# Designing a nanobody against a MoaD/ThiS family protein

Our target is a MoaD/ThiS family protein from a Chloroflexota bacterium, a member of a family of small, ubiquitin-like sulfur carriers. The site spans several strands and their neighboring loops, mixing hydrophobic side chains with charged ones. Our binder is a nanobody of 118 residues.

Target sequence: MVKLILREKEYEVKPGMTLLSALQKISVIPESVIATRDGEMILDDEILKDGDVVKLIAVISGGDSFTTKDTKGH

Starting nanobody: EVQLQASGGGLVQPGGSLRLSCAASGISASDTLSSWYRQAPGKQREVVATILNANLTIYQDSVEGRFTISRDMAKNTVYLQMNSLKPEDTAVYFCNAFDFRSSLKDYWGQGTQVTVSS

The predicted pose of the binder on its target:
């Protein structure tokens, strides 16, 4: 199983689906979160594998949005 | 036992600066995803900045360009440098560390009050 964590709530989904599909299955708006695995950001097309733990950071509150910065010059 | 100790809050005039510190013990910064949250009166707690490893940072748009999250691995401490402060930045600020390696838990520091007022 894959575990997704949002604001200390835990969700489980089957492995083999994309992050996008997993977010839709648990009724989380993809644009409202940044997803991480093993301390790294992952994107909507990432395939989730058995044993994965995805930490979701809620980034939309009252119409605010977020900017990602890569300090290595990307 | 994991502990996070937040400090550096205070009262400052608009346009001023503060640096918040979050010193961790019982957990290594290399095993955590670290964030600063804030909660203003009458508002929900919201993420302000997050640091994923030393080379990727995420900021709420309202603070981007004014706030900088950073980490000192040798001191096991996360900082939030807050510049060009505005009255709307007034809130209680909380540090958070998520252990992505072992416990898979969030840890929270105590809140530190930041007040921006003339």

All the structures and outcomes we discuss come from model predictions, and none from experiment. Numbering runs sequentially along each chain and follows no antibody scheme.

At the outset, the nanobody's CDR2 lies along the target's Met41 and the stretch from Phe66 to Lys72, while CDR3 reaches Ile5, Asp38, Val53 and Lys55. A script picks the mutations and applies them to the working design, the best so far, which is also the basis for each comparison. Mutated residues always belong to the nanobody, and the partners they touch belong to the target.

## 1. Thr50Pro, Leu56Ile and Asp106Trp

In CDR2, Thr50 rests on the target's Ile57, and Leu56 on Met41, Thr68, Lys69 and Asp70. In CDR3, Asp106 forms a salt bridge with Lys55 but sits near the like-charged Glu8.

Predicted affinity falls sharply, and no reliable pose emerges. Proline may distort the backbone and tryptophan cannot keep the salt bridge, but we cannot separate these effects.

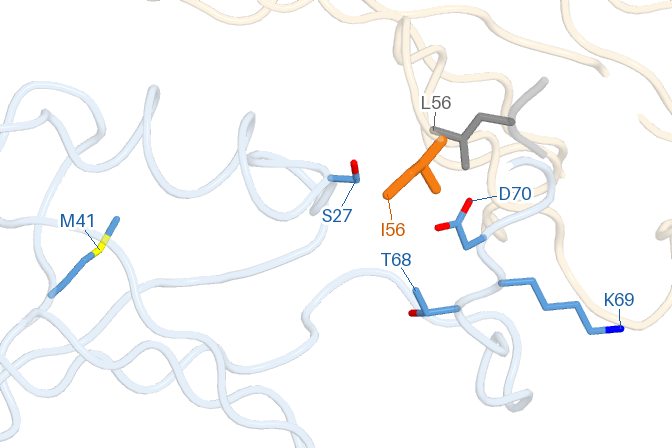
Leu56Ile near the target's Met41, Thr68, Lys69 and Asp70, with the old side chain in gray, the new one in orange and target residues in blue. Throughout, dashed lines are the polar contacts of just the one model drawn; the discussion ignores those that don't recur across predictions.

## 2. Ile58Thr and Phe100Leu

Ile58 of CDR2 packs against the target's Ile34 and Phe66, while Phe100 of CDR3 covers Asp38 and Gly39.

Predicted binding is much weaker, and the model cannot place the nanobody with confidence. Threonine may be too small and polar for its hydrophobic neighbors, and leucine gives up a flat ring.

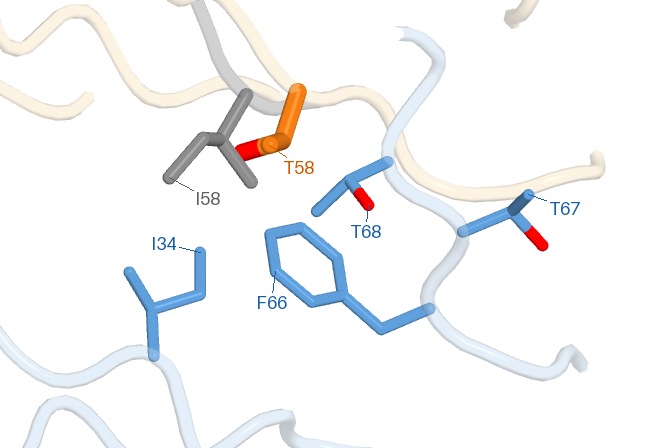
Ile58Thr beside the target's Ile34 and Phe66.

## 3. Phe100Tyr and Leu104His

Both positions are in CDR3, where Phe100 lies over the target's Asp38 and Gly39 and Leu104 touches Val53.

Predicted binding is improved, and this becomes the working design. Tyr100 and His104 keep the same partners, so the contacts do not explain the gain. Slightly more polar side chains may suit this edge of the site.

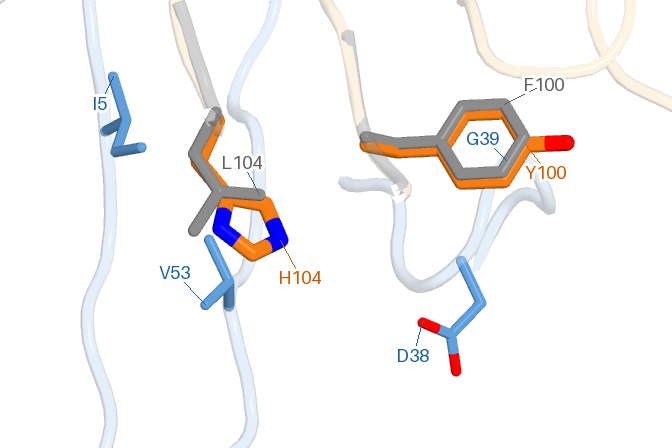
Phe100Tyr and Leu104His with the target's Asp38, Gly39 and Val53.

## 4. Leu56Ile, Tyr100Trp and Asp106His

Leu56 now touches the target's Met41, Thr68 and Asp70. Tyr100 covers Asp38 and Gly39, and Asp106 pairs with Lys55.

The combination is predicted to impair binding severely, leaving no dependable pose. As in design 1, Leu56Ile accompanies the loss of Asp106, so either could be responsible.

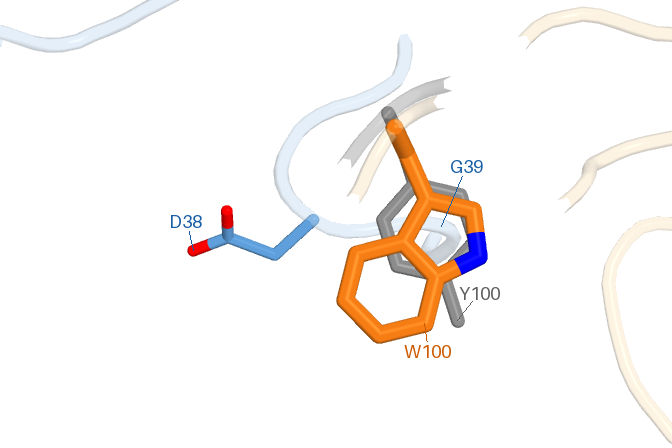
Tyr100Trp, laid onto the earlier design's pose, near the target's Asp38 and Gly39.

## 5. Leu52Arg and Tyr100Phe

Leu52 of CDR2 sits against the target's Thr36 and Met41, and Tyr100 against Asp38 and Gly39.

Predicted affinity drops steeply, with no settled pose. Phenylalanine at 100 is compatible with the starting complex, so suspicion falls on arginine, a long, charged residue in a largely nonpolar contact.

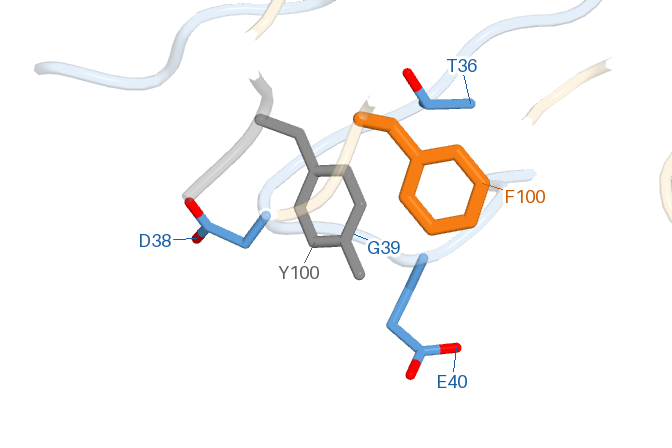
Tyr100Phe near the target's Asp38 and Gly39.

## 6. Thr57Phe and Tyr100Trp

Thr57 of CDR2 hydrogen-bonds to the backbone of the target's Lys69, through both its main chain and its side chain. Tyr100 covers Asp38 and Gly39.

Predicted binding is essentially unchanged, so we keep the working design. Phe57 retains the main-chain bond, which needs no particular side chain, and Trp100 keeps both partners. The nanobody's Asn55 gains bonds to Thr71 while its Asn53 loses one to Gly39, changes that may offset each other.

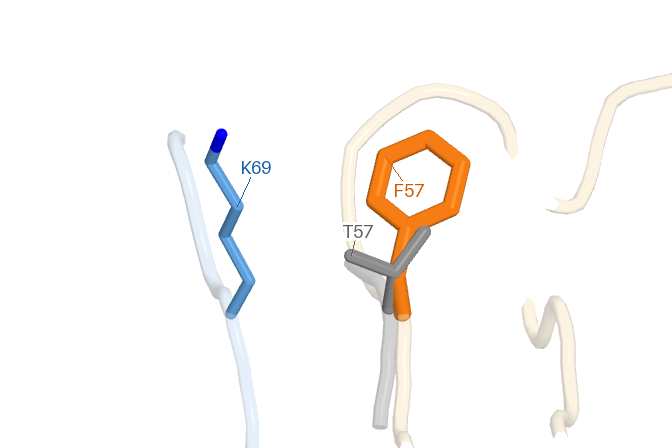
Thr57Phe beside the target's Lys69.

## 7. Leu56Phe, Phe98Thr and His104Asn

Leu56 contacts the target's Met41, Thr68 and Asp70. In CDR3, Phe98 packs against Ile5 and Lys55, and His104 against Val53.

Here predicted binding is greatly reduced, and the placement becomes uncertain. Shrinking two CDR3 side chains plausibly removes useful packing, though the bulkier Phe56 may contribute.

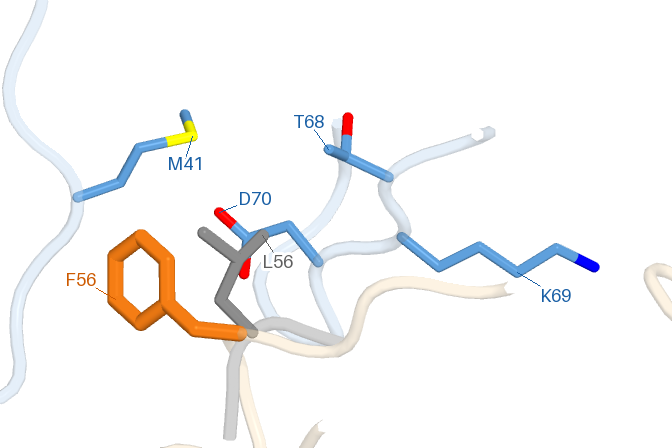
Leu56Phe, laid onto the earlier design's pose, near the target's Met41, Thr68 and Asp70.

## 8. Leu33Asn and Tyr100Ser

Leu33 of CDR1 touches the target's Thr36, Gly39 and Lys55, while Tyr100 spans Asp38 and Gly39.

This pair is predicted to diminish binding substantially. Asn33 makes a hydrogen bond to Thr36 but loses the packing, and Ser100 reaches only Asp38. The new bond apparently cannot repay the lost cover around Gly39.

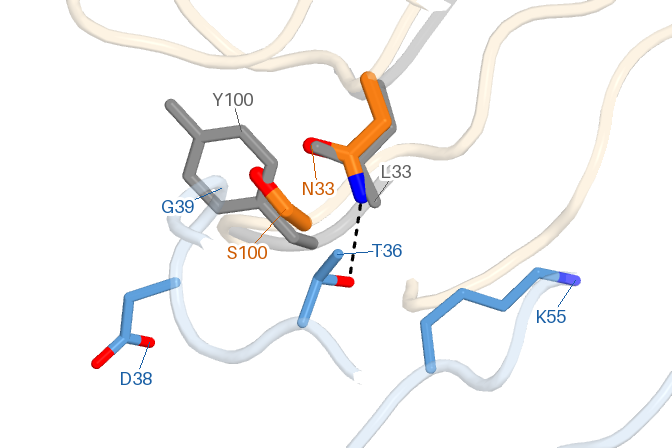
Leu33Asn and Tyr100Ser with the target's Thr36, Asp38, Gly39 and Lys55.

## 9. Leu56Lys and His104Met

Leu56 leans on the target's Met41, Thr68 and Asp70, and His104 on Val53.

Predicted affinity holds about level, and neither mutation is kept. Met104 still touches Val53, whereas Lys56 finds no lasting partner. This suggests that the packing of Leu56 is dispensable.

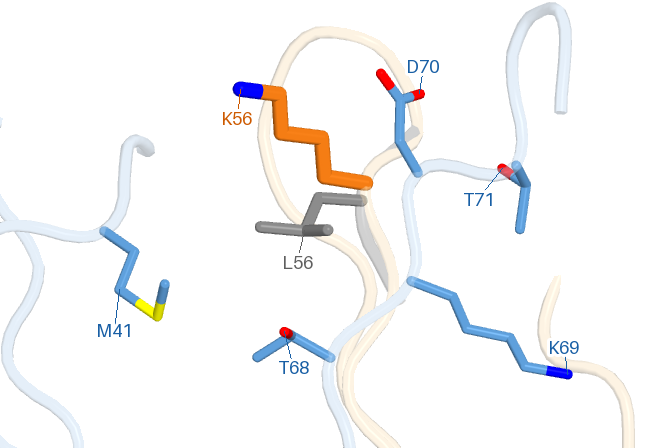
Leu56Lys near the target's Met41, Thr68 and Asp70.

## 10. Thr50Glu and Asn55Trp

In CDR2, Thr50 rests on the target's Ile57, while Asn55 only grazes Lys69 and Thr71.

Predicted binding comes out far weaker. Trp55 packs against Thr71 and Lys72 and bonds to Thr71 through its backbone, but Glu50 merely brushes Ile57 and Ala58. The nanobody's Val47 also loses Ile57. A charge beside this hydrophobic patch is a likely cost.

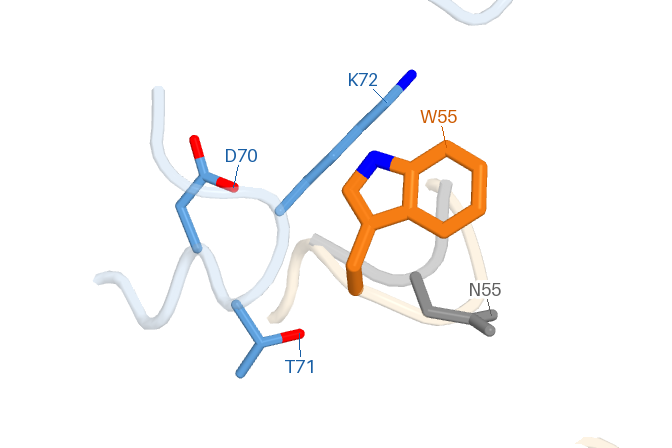
Asn55Trp beside the target's Thr71 and Lys72.

## 11. Leu33Ile and Ile58Leu

Leu33 meets the target's Thr36, Gly39 and Lys55, and Ile58 meets Ile34 and Phe66.

The exchange is predicted to boost binding, and both mutations enter the working design. Ile33 keeps Thr36 and Gly39, while Leu58 adds Thr68 to its partners, although the nanobody's Thr50 loses Ile57. Different branching may give a closer fit at one position or both.

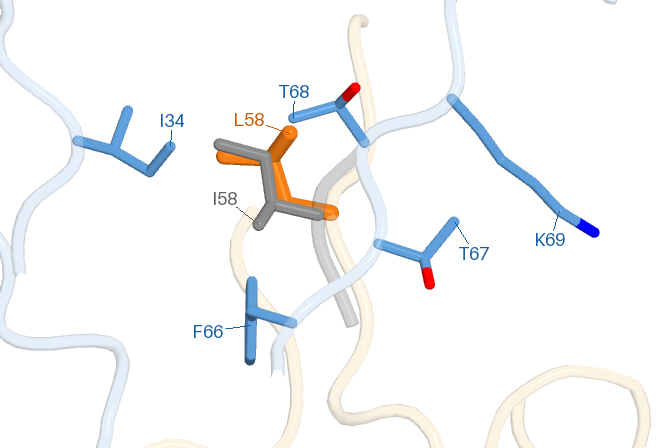
Ile58Leu with the target's Ile34, Phe66 and Thr68.

## 12. Ile33Thr, Leu52His and Asn53Glu

Ile33 packs against the target's Thr36 and Gly39, and Leu52 against Thr36 and Met41. Asn53 of CDR2 hydrogen-bonds to the backbone of Asp38 and Gly39.

Predicted affinity falls a long way, and no convincing pose remains. Two hydrophobic contacts turn polar, and glutamate may be repelled by the target's Asp38 and Glu40.

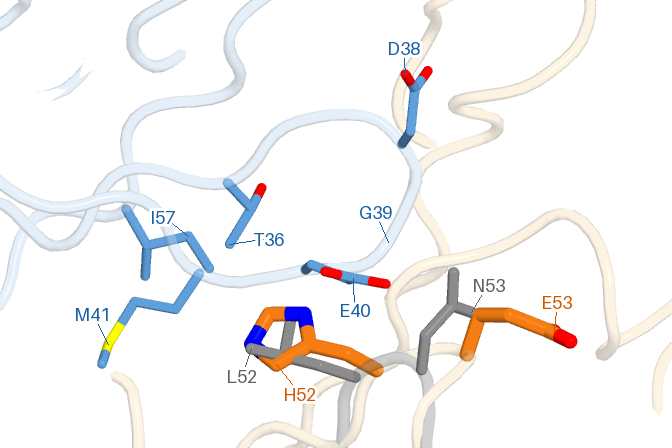
Leu52His and Asn53Glu near the target's Thr36, Asp38, Gly39 and Met41.

## 13. Leu58Val and Tyr100Leu

Leu58 touches the target's Ile34, Phe66 and Thr68, while Tyr100 lies over Asp38 and Gly39.

Predicted binding is markedly reduced. Both replacements keep their partners, though the nanobody's Asn53 loses its bond to Asp38. The contacts explain little, but smaller side chains may fill these spaces less well.

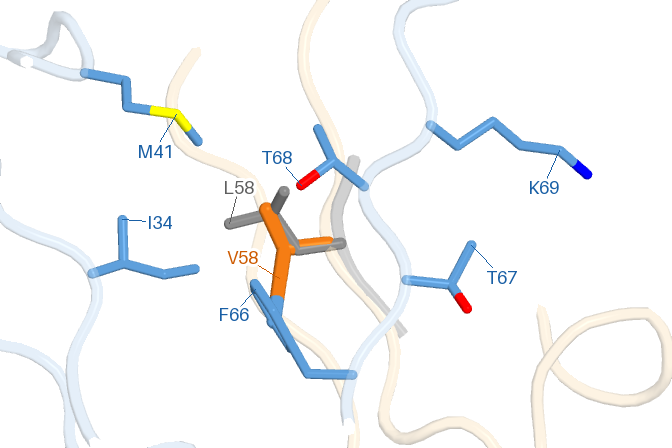
Leu58Val with the target's Ile34, Phe66 and Thr68.

## 14. Ile33Tyr and Tyr59Leu

Ile33 sits on the target's Thr36 and Gly39. Tyr59 of CDR2 packs against Lys69 and shares a backbone hydrogen bond with Thr67.

Predicted binding is weaker. Tyr33 adds hydrogen bonds to Thr36 and Gly39 and reaches Lys55, while Leu59 keeps only the backbone bond. The nanobody's Asn53 loses its original bonds and gains a different one to Gly39, so the large ring may be crowding that loop.

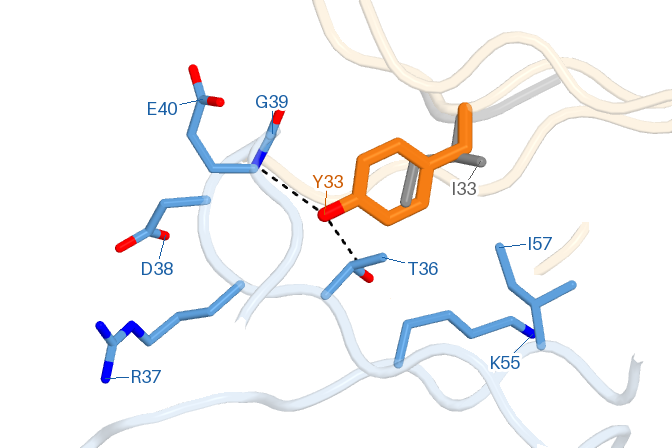
Ile33Tyr with the target's Thr36, Gly39 and Lys55.

## 15. Leu52Gln and Asn53Asp

Leu52 packs against the target's Thr36 and Met41, and Asn53 grips the backbone of Asp38 and Gly39.

These mutations are predicted to impair binding heavily, and the model settles on no pose. Glutamine makes position 52 polar, while aspartate replaces a hydrogen-bond donor with a negative charge beside an acidic loop. Either could account for the loss.

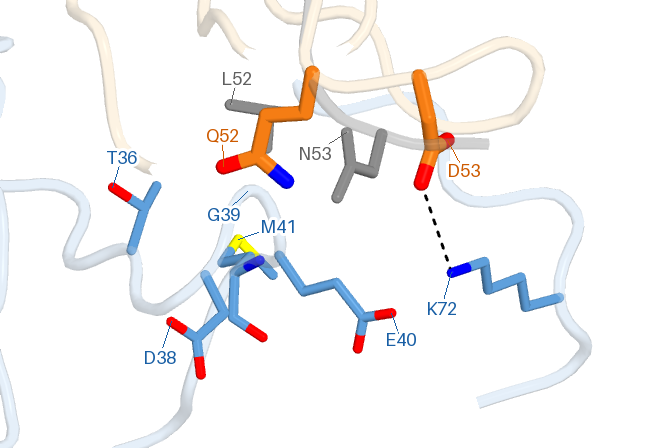
Leu52Gln and Asn53Asp near the target's Thr36, Asp38, Gly39 and Met41.

## 16. Ile33Gln and Tyr59Gln

Ile33 contacts the target's Thr36 and Gly39, while Tyr59 contacts Lys69 and the backbone of Thr67.

Predicted affinity barely moves, and the working design stands. Gln33 both packs against Thr36 and hydrogen-bonds to it, and Gln59 keeps the backbone bond. Position 33 thus seems to tolerate a polar residue that preserves some packing, and the ring at 59 appears optional.

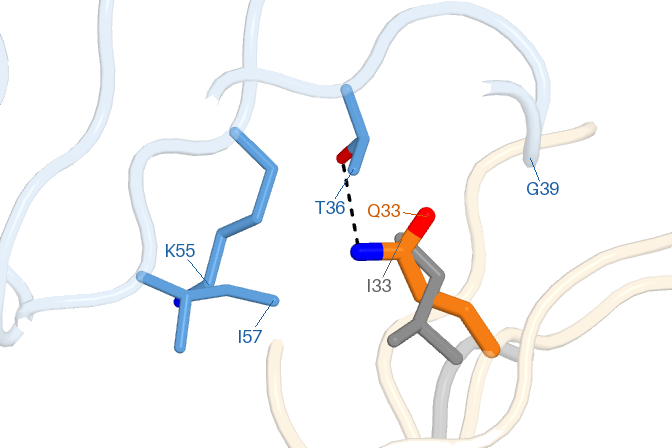
Ile33Gln beside the target's Thr36 and Gly39.

## 17. Ile33Met and Tyr100Leu

Ile33 and Tyr100 both touch the target's Gly39, with Ile33 also on Thr36 and Tyr100 on Asp38.

Predicted affinity falls. Met33 extends to Lys55 and Leu100 keeps its partners, but the nanobody's Asn53 trades its original contacts for different bonds to Gly39 and Glu40. That rearrangement, or the missing ring at 100, may be the cost.

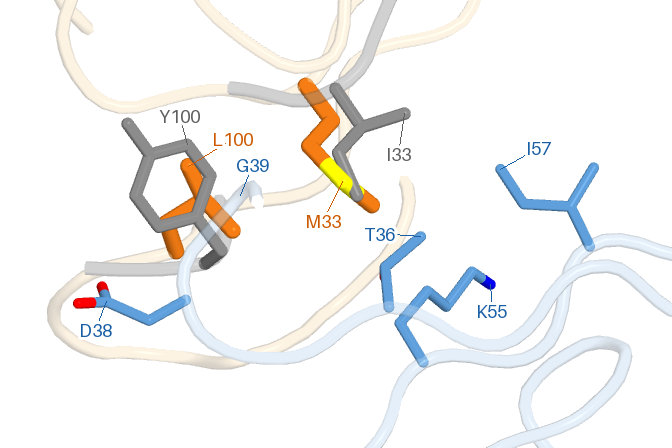
Ile33Met and Tyr100Leu with the target's Thr36, Asp38, Gly39 and Lys55.

## 18. Ala54Lys, Leu56Val and Leu58Tyr

All three lie in CDR2. Ala54 has no regular partner, Leu56 touches the target's Met41 and Asp70, and Leu58 touches Ile34, Phe66 and Thr68.

Predicted binding is stronger, and we carry all three forward. Lys54 forms a salt bridge with Glu40, Val56 makes no sustained contact, and Tyr58 packs against Ile34 and Val59. The nanobody's framework lets go of Phe66, and its Glu46 no longer sits near the like-charged Asp64. Better electrostatics and repacking may both help, but neither is tested alone.

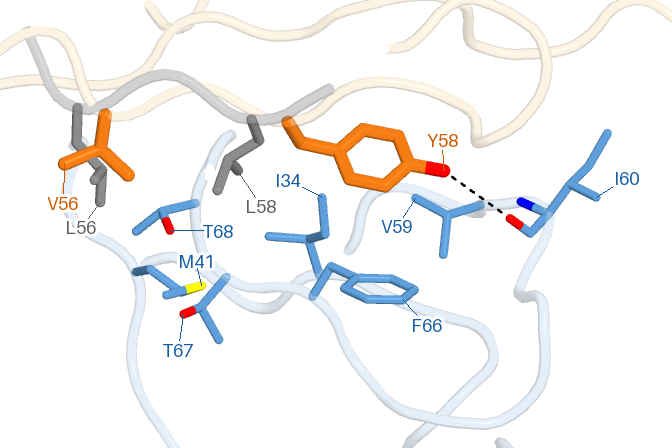
Leu58Tyr and Leu56Val near the target's Ile34, Met41, Val59 and Phe66.

## What this target wants from a binder

Design 18 is the best overall, with a confidently modelled interface and predicted binding far stronger than at the start. It carries Leu33Ile, Ala54Lys, Leu56Val, Leu58Tyr (originally isoleucine), Phe100Tyr and Leu104His.

Final nanobody: EVQLQASGGGLVQPGGSLRLSCAASGISASDTISSWYRQAPGKQREVVATILNKNVTYYQDSVEGRFTISRDMAKNTVYLQMNSLKPEDTAVYFCNAFDYRSSHKDYWGQGTQVTVSS

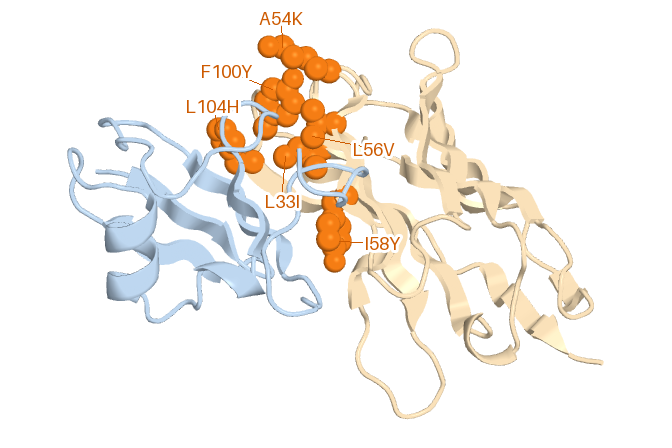
The final complex, with the target in pale blue, the nanobody in pale orange and the side chains that differ from the start as orange spheres.

Because the mutations come in groups, our conclusions about single positions are inferences. The predictions favor hydrophobic cover for the target's strands: the nanobody's Ile33 and Leu52 on Thr36, its Val47 on Ile57, its Phe98 on Ile5, and leucine or tyrosine at 58 on Ile34.

At the target's acidic loop, from Asp38 to Glu40, they favor an aromatic ring at 100, asparagine at 53 to bond with the backbone, and lysine at 54 to pair with Glu40. They also favor keeping the nanobody's Asp106 opposite the target's Lys55. Positions 57 and 59 accept other side chains, 104 takes histidine or methionine, and 56 need not touch the target.

The predictions argue against polar or charged residues at 52, acids at 50 or 53, small side chains at 58 or 98, and leucine or serine at 100. Above all, they give little reward for extra hydrogen bonds gained at the expense of existing packing.